A minibinder against a bacterial PadR-family regulator

The starting design was a helical minibinder of 70 residues that sat against a bacterial transcriptional regulator of the PadR family, mainly through the binder's second and third helices. All structures and binding effects described here were computed, and none was measured.

Target: MLHGYRSRKDMPEPKGKKARPEQGKRERYMQPSILLGLYPKPSYGYELIQNIQRFGFVEGQAPPGMIYRHLHQLEGDGLVSSEWDTGAGPAKRMYRLTEEGRQMLALWVEYMERQARNLSAFVEQYRSTRAAGSAEPS

Starting design: GKREEAIAVIEGIPEEKRKRKMRILKRLIEEHPDLAALILRNIIRKQGVVLDLSLKQAKEVVRELIRRGY

The two are predicted to dock like this:
């Protein structure tokens, strides 16, 4: 039994134009977004696409093909597994985190926490400098 | 020192597992170097070895492993 599961293509880019910086940024955080989407429970591809867009780390509509390409890579890395769910309806592919995938997500979160602290430190330095800015520099 | 010790730990991982881990590290080292460093530290810890590597030292180890052809 084979049933191709496909979400619609909302916004295919209609040209050979190369990726813009915003698209590169979008793809940069695609993998941790996928891992996060699978963290609460296993998910079908269409649910995962919806959840990723709601997270806000990937601005705009990520093409479904991009998401499935990363899912395939994550499966090859041993971080995600999938199987066909052949219940009463048409066959659907269900994705889940492996134990290695849970560990990888935790490392991504630790990395992101460090980045957030660095950004916060920069902002705080600016605010401290501005608050002291009425004093004359020596 | 710690760098050579870390390299030796990675070299001691069975080739199939090492290749998979190196594939991930190679993919991440340029755009997410601190993440690659955290992953390396985690790999070493999972081998039962305690090395107190800074993120800078771990990044250097990843790049050296790549230079060696892993």

On binder helix 2, Arg20, Arg23, Ile24 and Arg27 gathered around target Asp77. The binder's loop residue His32, with Leu35, Leu38 and Ile39 of helix 3, covered a largely hydrophobic patch formed by target Met104, Leu107, Trp108 and Tyr111. Each variant was made from the best design so far, called the reference, and compared with it.

Arg23Gln replaced a helix 2 arginine that formed a salt bridge with target Asp77 and a hydrogen bond to the backbone of target Gly76. The binder bearing it was predicted to stick far worse than the reference. Gln23 only grazed Asp77, and the binder shifted. A shorter, neutral side chain probably could not sustain both interactions.

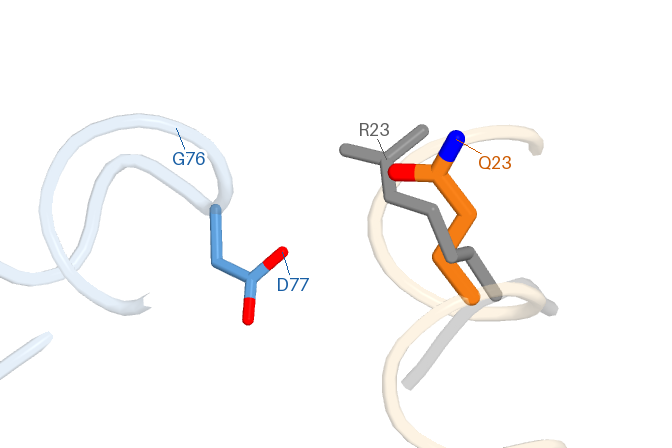
Arg23Gln beside target Gly76 and Asp77, with the old side chain gray, the new one orange and target residues blue. In every panel, a dashed line is a polar contact in that particular model; the text follows the consensus of the predictions, so the two can differ.

Arg27Lys changed the arginine one turn along, which lay against target Gln73 and also paired with Asp77. For this variant, the modelled interface bound far worse. The binder could not be placed reliably. Since lysine keeps the positive charge, arginine's reach or its broad guanidinium group may have been what mattered.

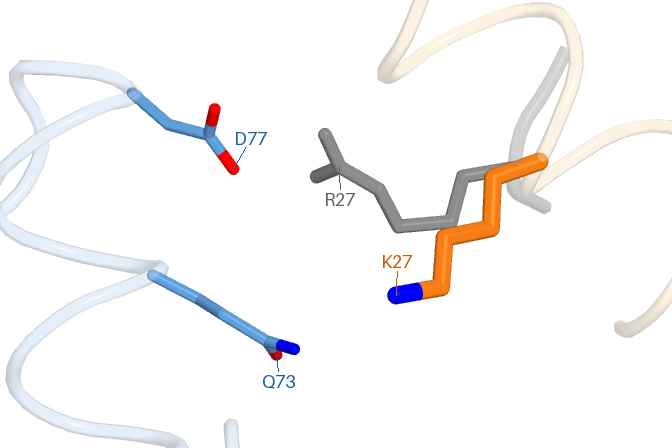
Arg27Lys with target Gln73 and Asp77.

Arg27Tyr put an aromatic ring in place of the same partner of target Gln73 and Asp77. Predicted binding was severely impaired. Again no dependable arrangement emerged. Tyrosine offers bulk and a hydrogen-bonding group but no salt bridge, so the two swaps together suggested a need for both arginine's charge and its shape.

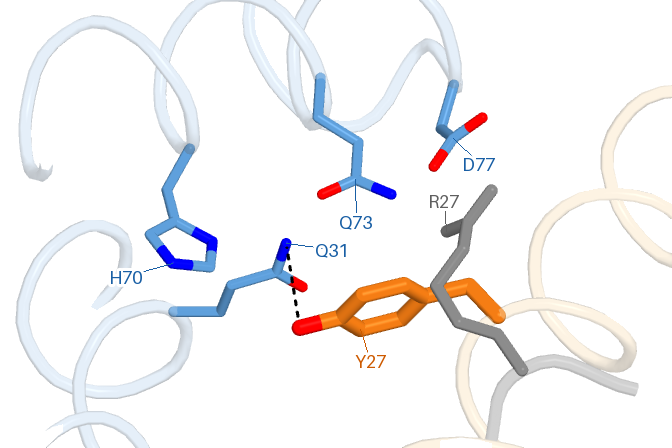
Arg27Tyr with target Gln31, His70, Gln73 and Asp77.

Asn42Ile altered a helix 3 residue resting on target Leu107. Placed in the reference, it shifted computed binding unfavorably. Ile42 still met Leu107, but binder Leu38 lost its contact with target Tyr111. The branched side chain may have disturbed neighboring packing, despite looking like a natural partner for leucine.

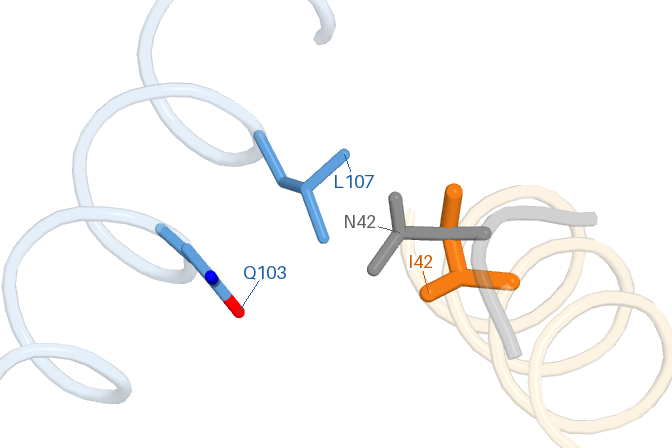
Asn42Ile with target Gln103 and Leu107.

Arg20His exchanged the helix 2 arginine that leaned on target Asp77 without forming a salt bridge. In predicted binding, the variant was impaired. His20 made a hydrogen bond to the backbone of target Gly76 in place of that contact, which perhaps did not repay the loss of positive charge near the aspartate.

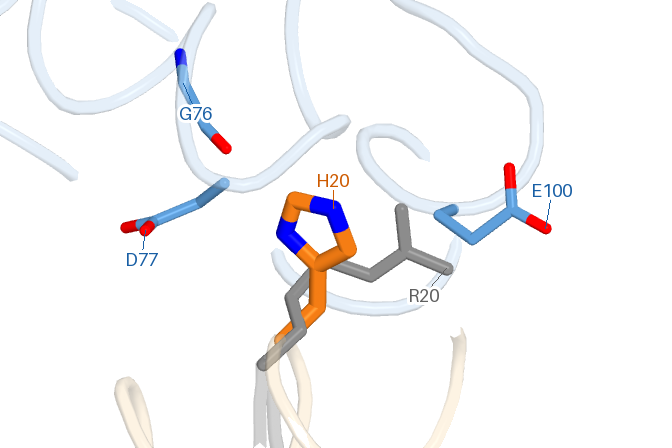
Arg20His with target Gly76, Asp77 and Glu100.

Ile24Val trimmed one carbon from a helix 2 side chain touching target Asp77 and Met104. Modelled binding was greatly diminished by it. The binder's position became uncertain, leaving no contacts to interpret, though valine may have been too short to fill the space between those residues.

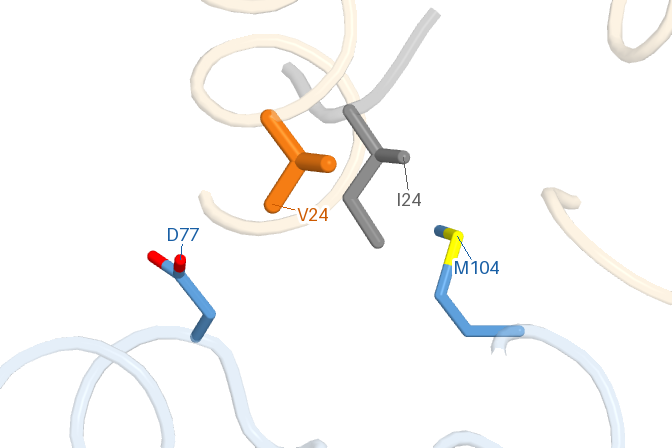
Ile24Val with target Asp77 and Met104.

Glu31Asp shortened a helix 2 residue that only brushed target Arg28 and Tyr111. This binder was expected to stick about as well as the reference, and the swap was not kept. Asp31 remained just as peripheral. Elsewhere, binder Arg20 reached target Gly78, binder Arg27 hydrogen-bonded to target Gln73, and binder Ile39 met target Leu107, all without evident benefit.

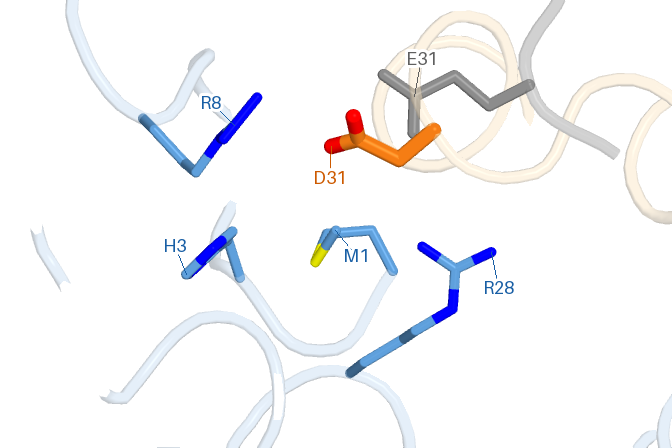
Glu31Asp with target Met1, His3, Arg8 and Arg28.

Leu35Asp replaced the helix 3 leucine nestled among target Leu107, Trp108 and Tyr111. The resulting interface was predicted to bind far worse. No trustworthy model of the complex was obtained. Burying a carboxylate among hydrophobic side chains would probably strip away its water with little in return.

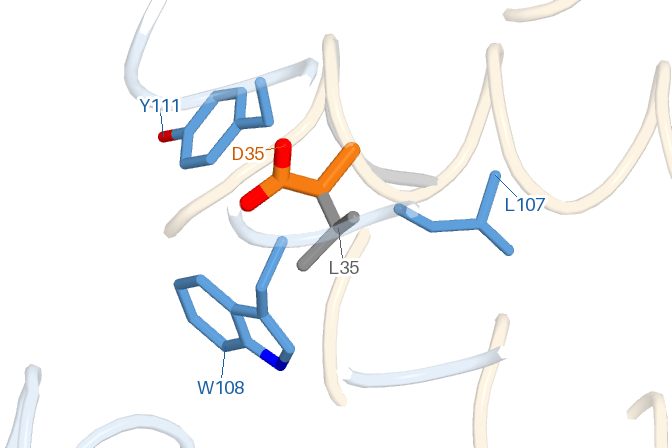
Leu35Asp laid onto the earlier design's pose, with target Leu107, Trp108 and Tyr111.

Ile24Leu moved the branch point of the side chain lying against target Asp77 and Met104. Computed binding under this swap was badly impaired. The binder had no well-defined placement. Leucine matches isoleucine in size and nearly in hydrophobicity, which pointed to shape as the likely difficulty.

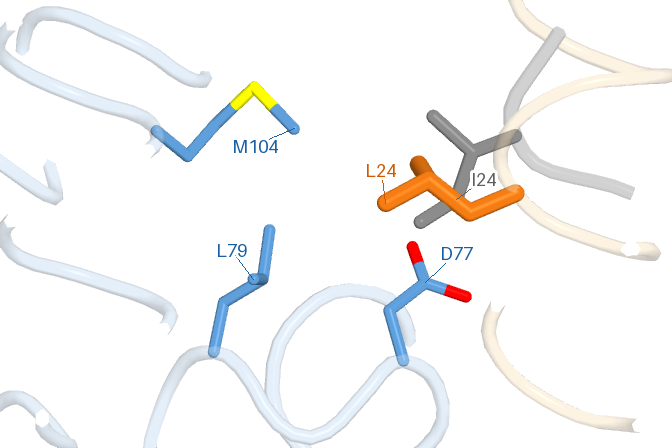
Ile24Leu with target Asp77, Leu79 and Met104.

Leu35Phe introduced a ring where leucine had touched target Leu107, Trp108 and Tyr111. It moved predicted binding sharply for the worse. How the chains met was left unresolved. Hydrophobicity alone seemed insufficient here, perhaps because a flat, rigid ring could not fit the space leucine occupied.

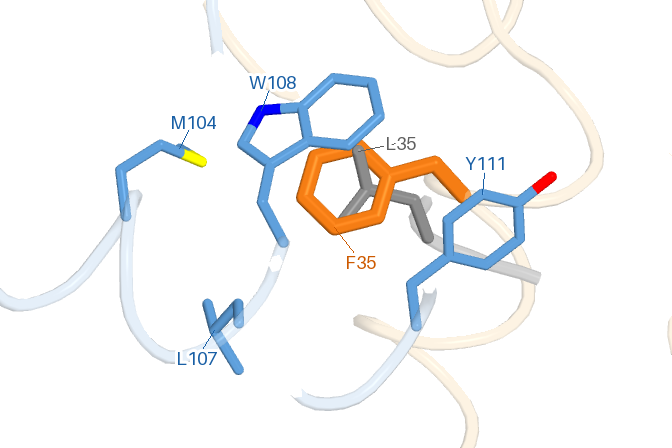
Leu35Phe with target Met104, Leu107, Trp108 and Tyr111.

Leu35Trp substituted a larger ring for the same leucine, facing target Leu107, Trp108 and Tyr111. In modelled binding, this variant was heavily impaired. It too lacked a reliable bound arrangement. Taken with aspartate and phenylalanine, it suggested a site suited to a nonpolar side chain of moderate size.

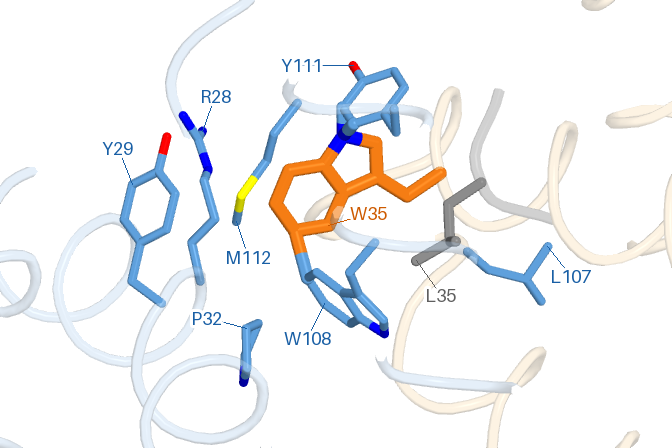
Leu35Trp with surrounding target residues, including Tyr29, Leu107, Trp108 and Tyr111.

Leu38Tyr enlarged a helix 3 residue lying across target Glu110, Tyr111 and Arg114. Predicted binding was much diminished. Tyr38 kept those neighbors, but binder Asn42 came away from target Leu107. The ring may have propped up the helix, although this small change in contacts hardly explained so large a loss.

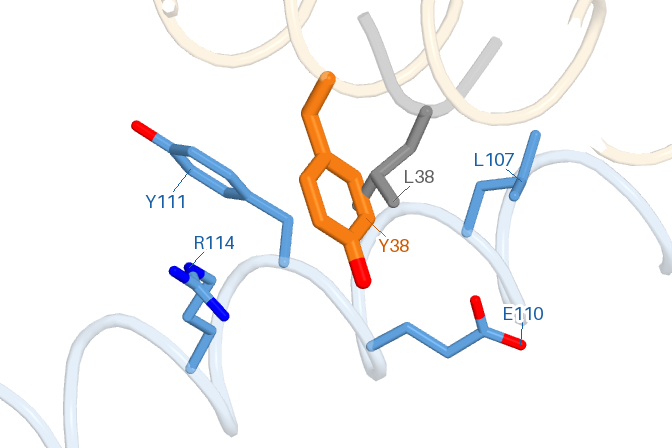
Leu38Tyr with target Leu107, Glu110, Tyr111 and Arg114.

Ile24Asn put a polar amide where isoleucine had met target Asp77 and Met104. The binder carrying it was computed to hold about as well as the reference, which stayed unchanged. Asn24 hydrogen-bonded to target Gln31, while binder Leu28 gained contact with target Trp108 and binder His32 with target Tyr29. These interactions may have offset the loss of isoleucine's fit; neither valine nor leucine could offer such a side-chain hydrogen bond.

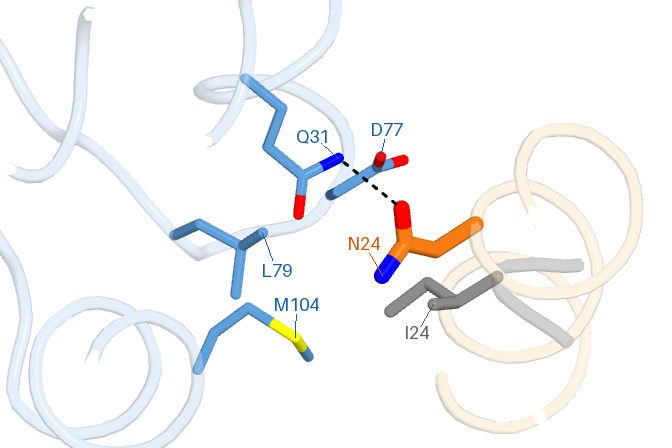
Ile24Asn with target Gln31, Asp77, Leu79 and Met104.

Lys56Glu reversed the charge of a helix 4 residue that had no lasting contact with the target. For this variant the interface was predicted to bind better, and it became the reference. Glu56 made no stable contact either, so contacts did not explain the gain. Longer-range electrostatics or an effect on the binder's own fold remained possible.

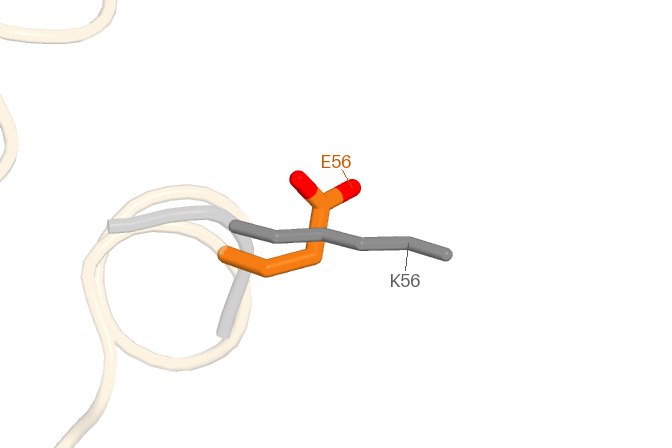
Lys56Glu, with no target residue near enough to be drawn.

His32Phe changed the loop residue that, in the new reference, sat among target Arg28, Tyr29, Trp108 and Tyr111 and hydrogen-bonded to Tyr111. Predicted binding was improved, and the swap was carried forward alongside Lys56Glu. Phe32 kept the same neighbors without the hydrogen bond, and binder Glu31 settled against target Arg28. A nonpolar ring probably suited this aromatic cluster well enough to outweigh the lost bond.

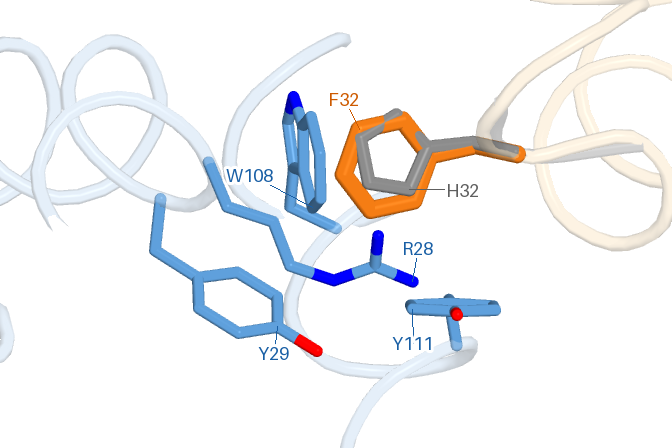
His32Phe with target Arg28, Tyr29, Trp108 and Tyr111, the old binder laid onto the new pose.

Leu38Arg placed a positive charge at the leucine spanning target Glu110, Tyr111 and Arg114. Added to the reference, it shifted modelled binding unfavorably and was dropped. Arg38 lay against Arg114 instead of pairing with Glu110, and binder Asp34 lost touch with Tyr111. Repulsion was a plausible cause, even though binder Arg41 no longer sat close to Arg114. Like tyrosine, arginine may also have been too large.

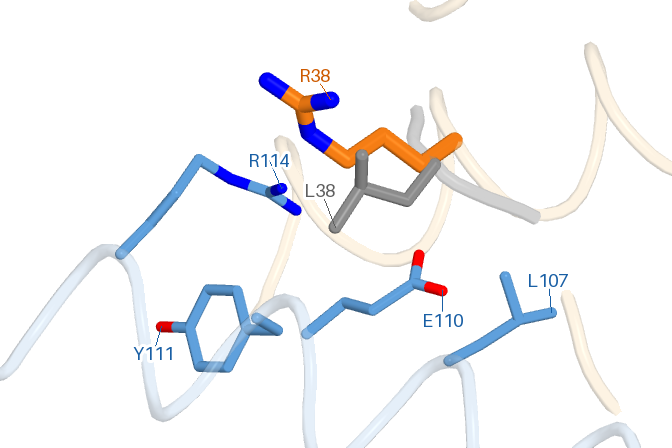
Leu38Arg with target Leu107, Glu110, Tyr111 and Arg114.

Glu31Asp was tried again, now in a reference where the glutamate rested on target Arg28 and formed a salt bridge with it. Predicted binding was essentially unchanged, and glutamate stayed. Asp31 scarcely reached Arg28, suggesting that this salt bridge contributed little overall.

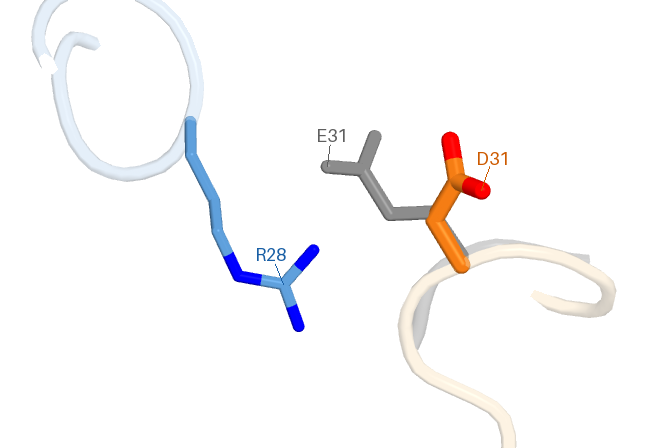
Glu31Asp with target Arg28.

The best design of the series was His32Phe/Lys56Glu. It was predicted to bind far better than the start, and its interface was modelled with confidence.

Final design: GKREEAIAVIEGIPEEKRKRKMRILKRLIEEFPDLAALILRNIIRKQGVVLDLSLEQAKEVVRELIRRGY

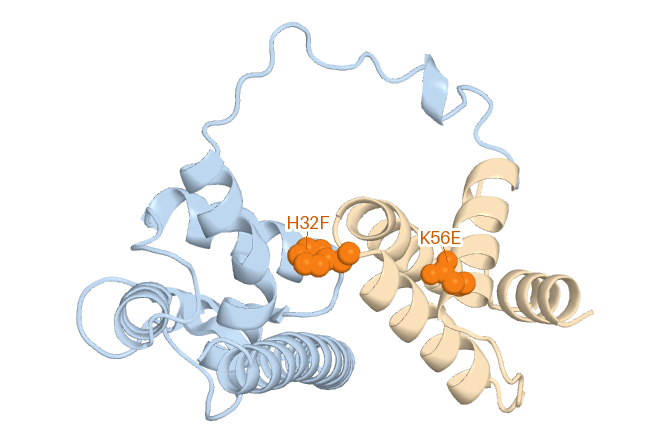
The whole final complex, with the target pale blue, the binder pale orange and the side chains changed by His32Phe/Lys56Glu as orange spheres.

Overall, the predictions favored a binder that engaged two neighboring sites. Around target Gln73, Gly76 and Asp77, they favored arginine at binder positions 20, 23 and 27, with the heaviest losses at 23 and 27 and no tolerance even for lysine at 27. Position 24 accepted isoleucine against target Met104 or asparagine bonded to target Gln31, but not the seemingly conservative valine or leucine.

On the patch around target Leu107, Trp108 and Tyr111, the predictions favored phenylalanine at binder position 32, leucine at 35 and 38, and asparagine over isoleucine at 42. Either acidic residue served at 31, and glutamate was preferred to lysine at 56, away from the interface. The changes they argued against on this patch were aromatic bulk at 35 or 38, an acid at 35, and a positive charge at 38 beside target Arg114.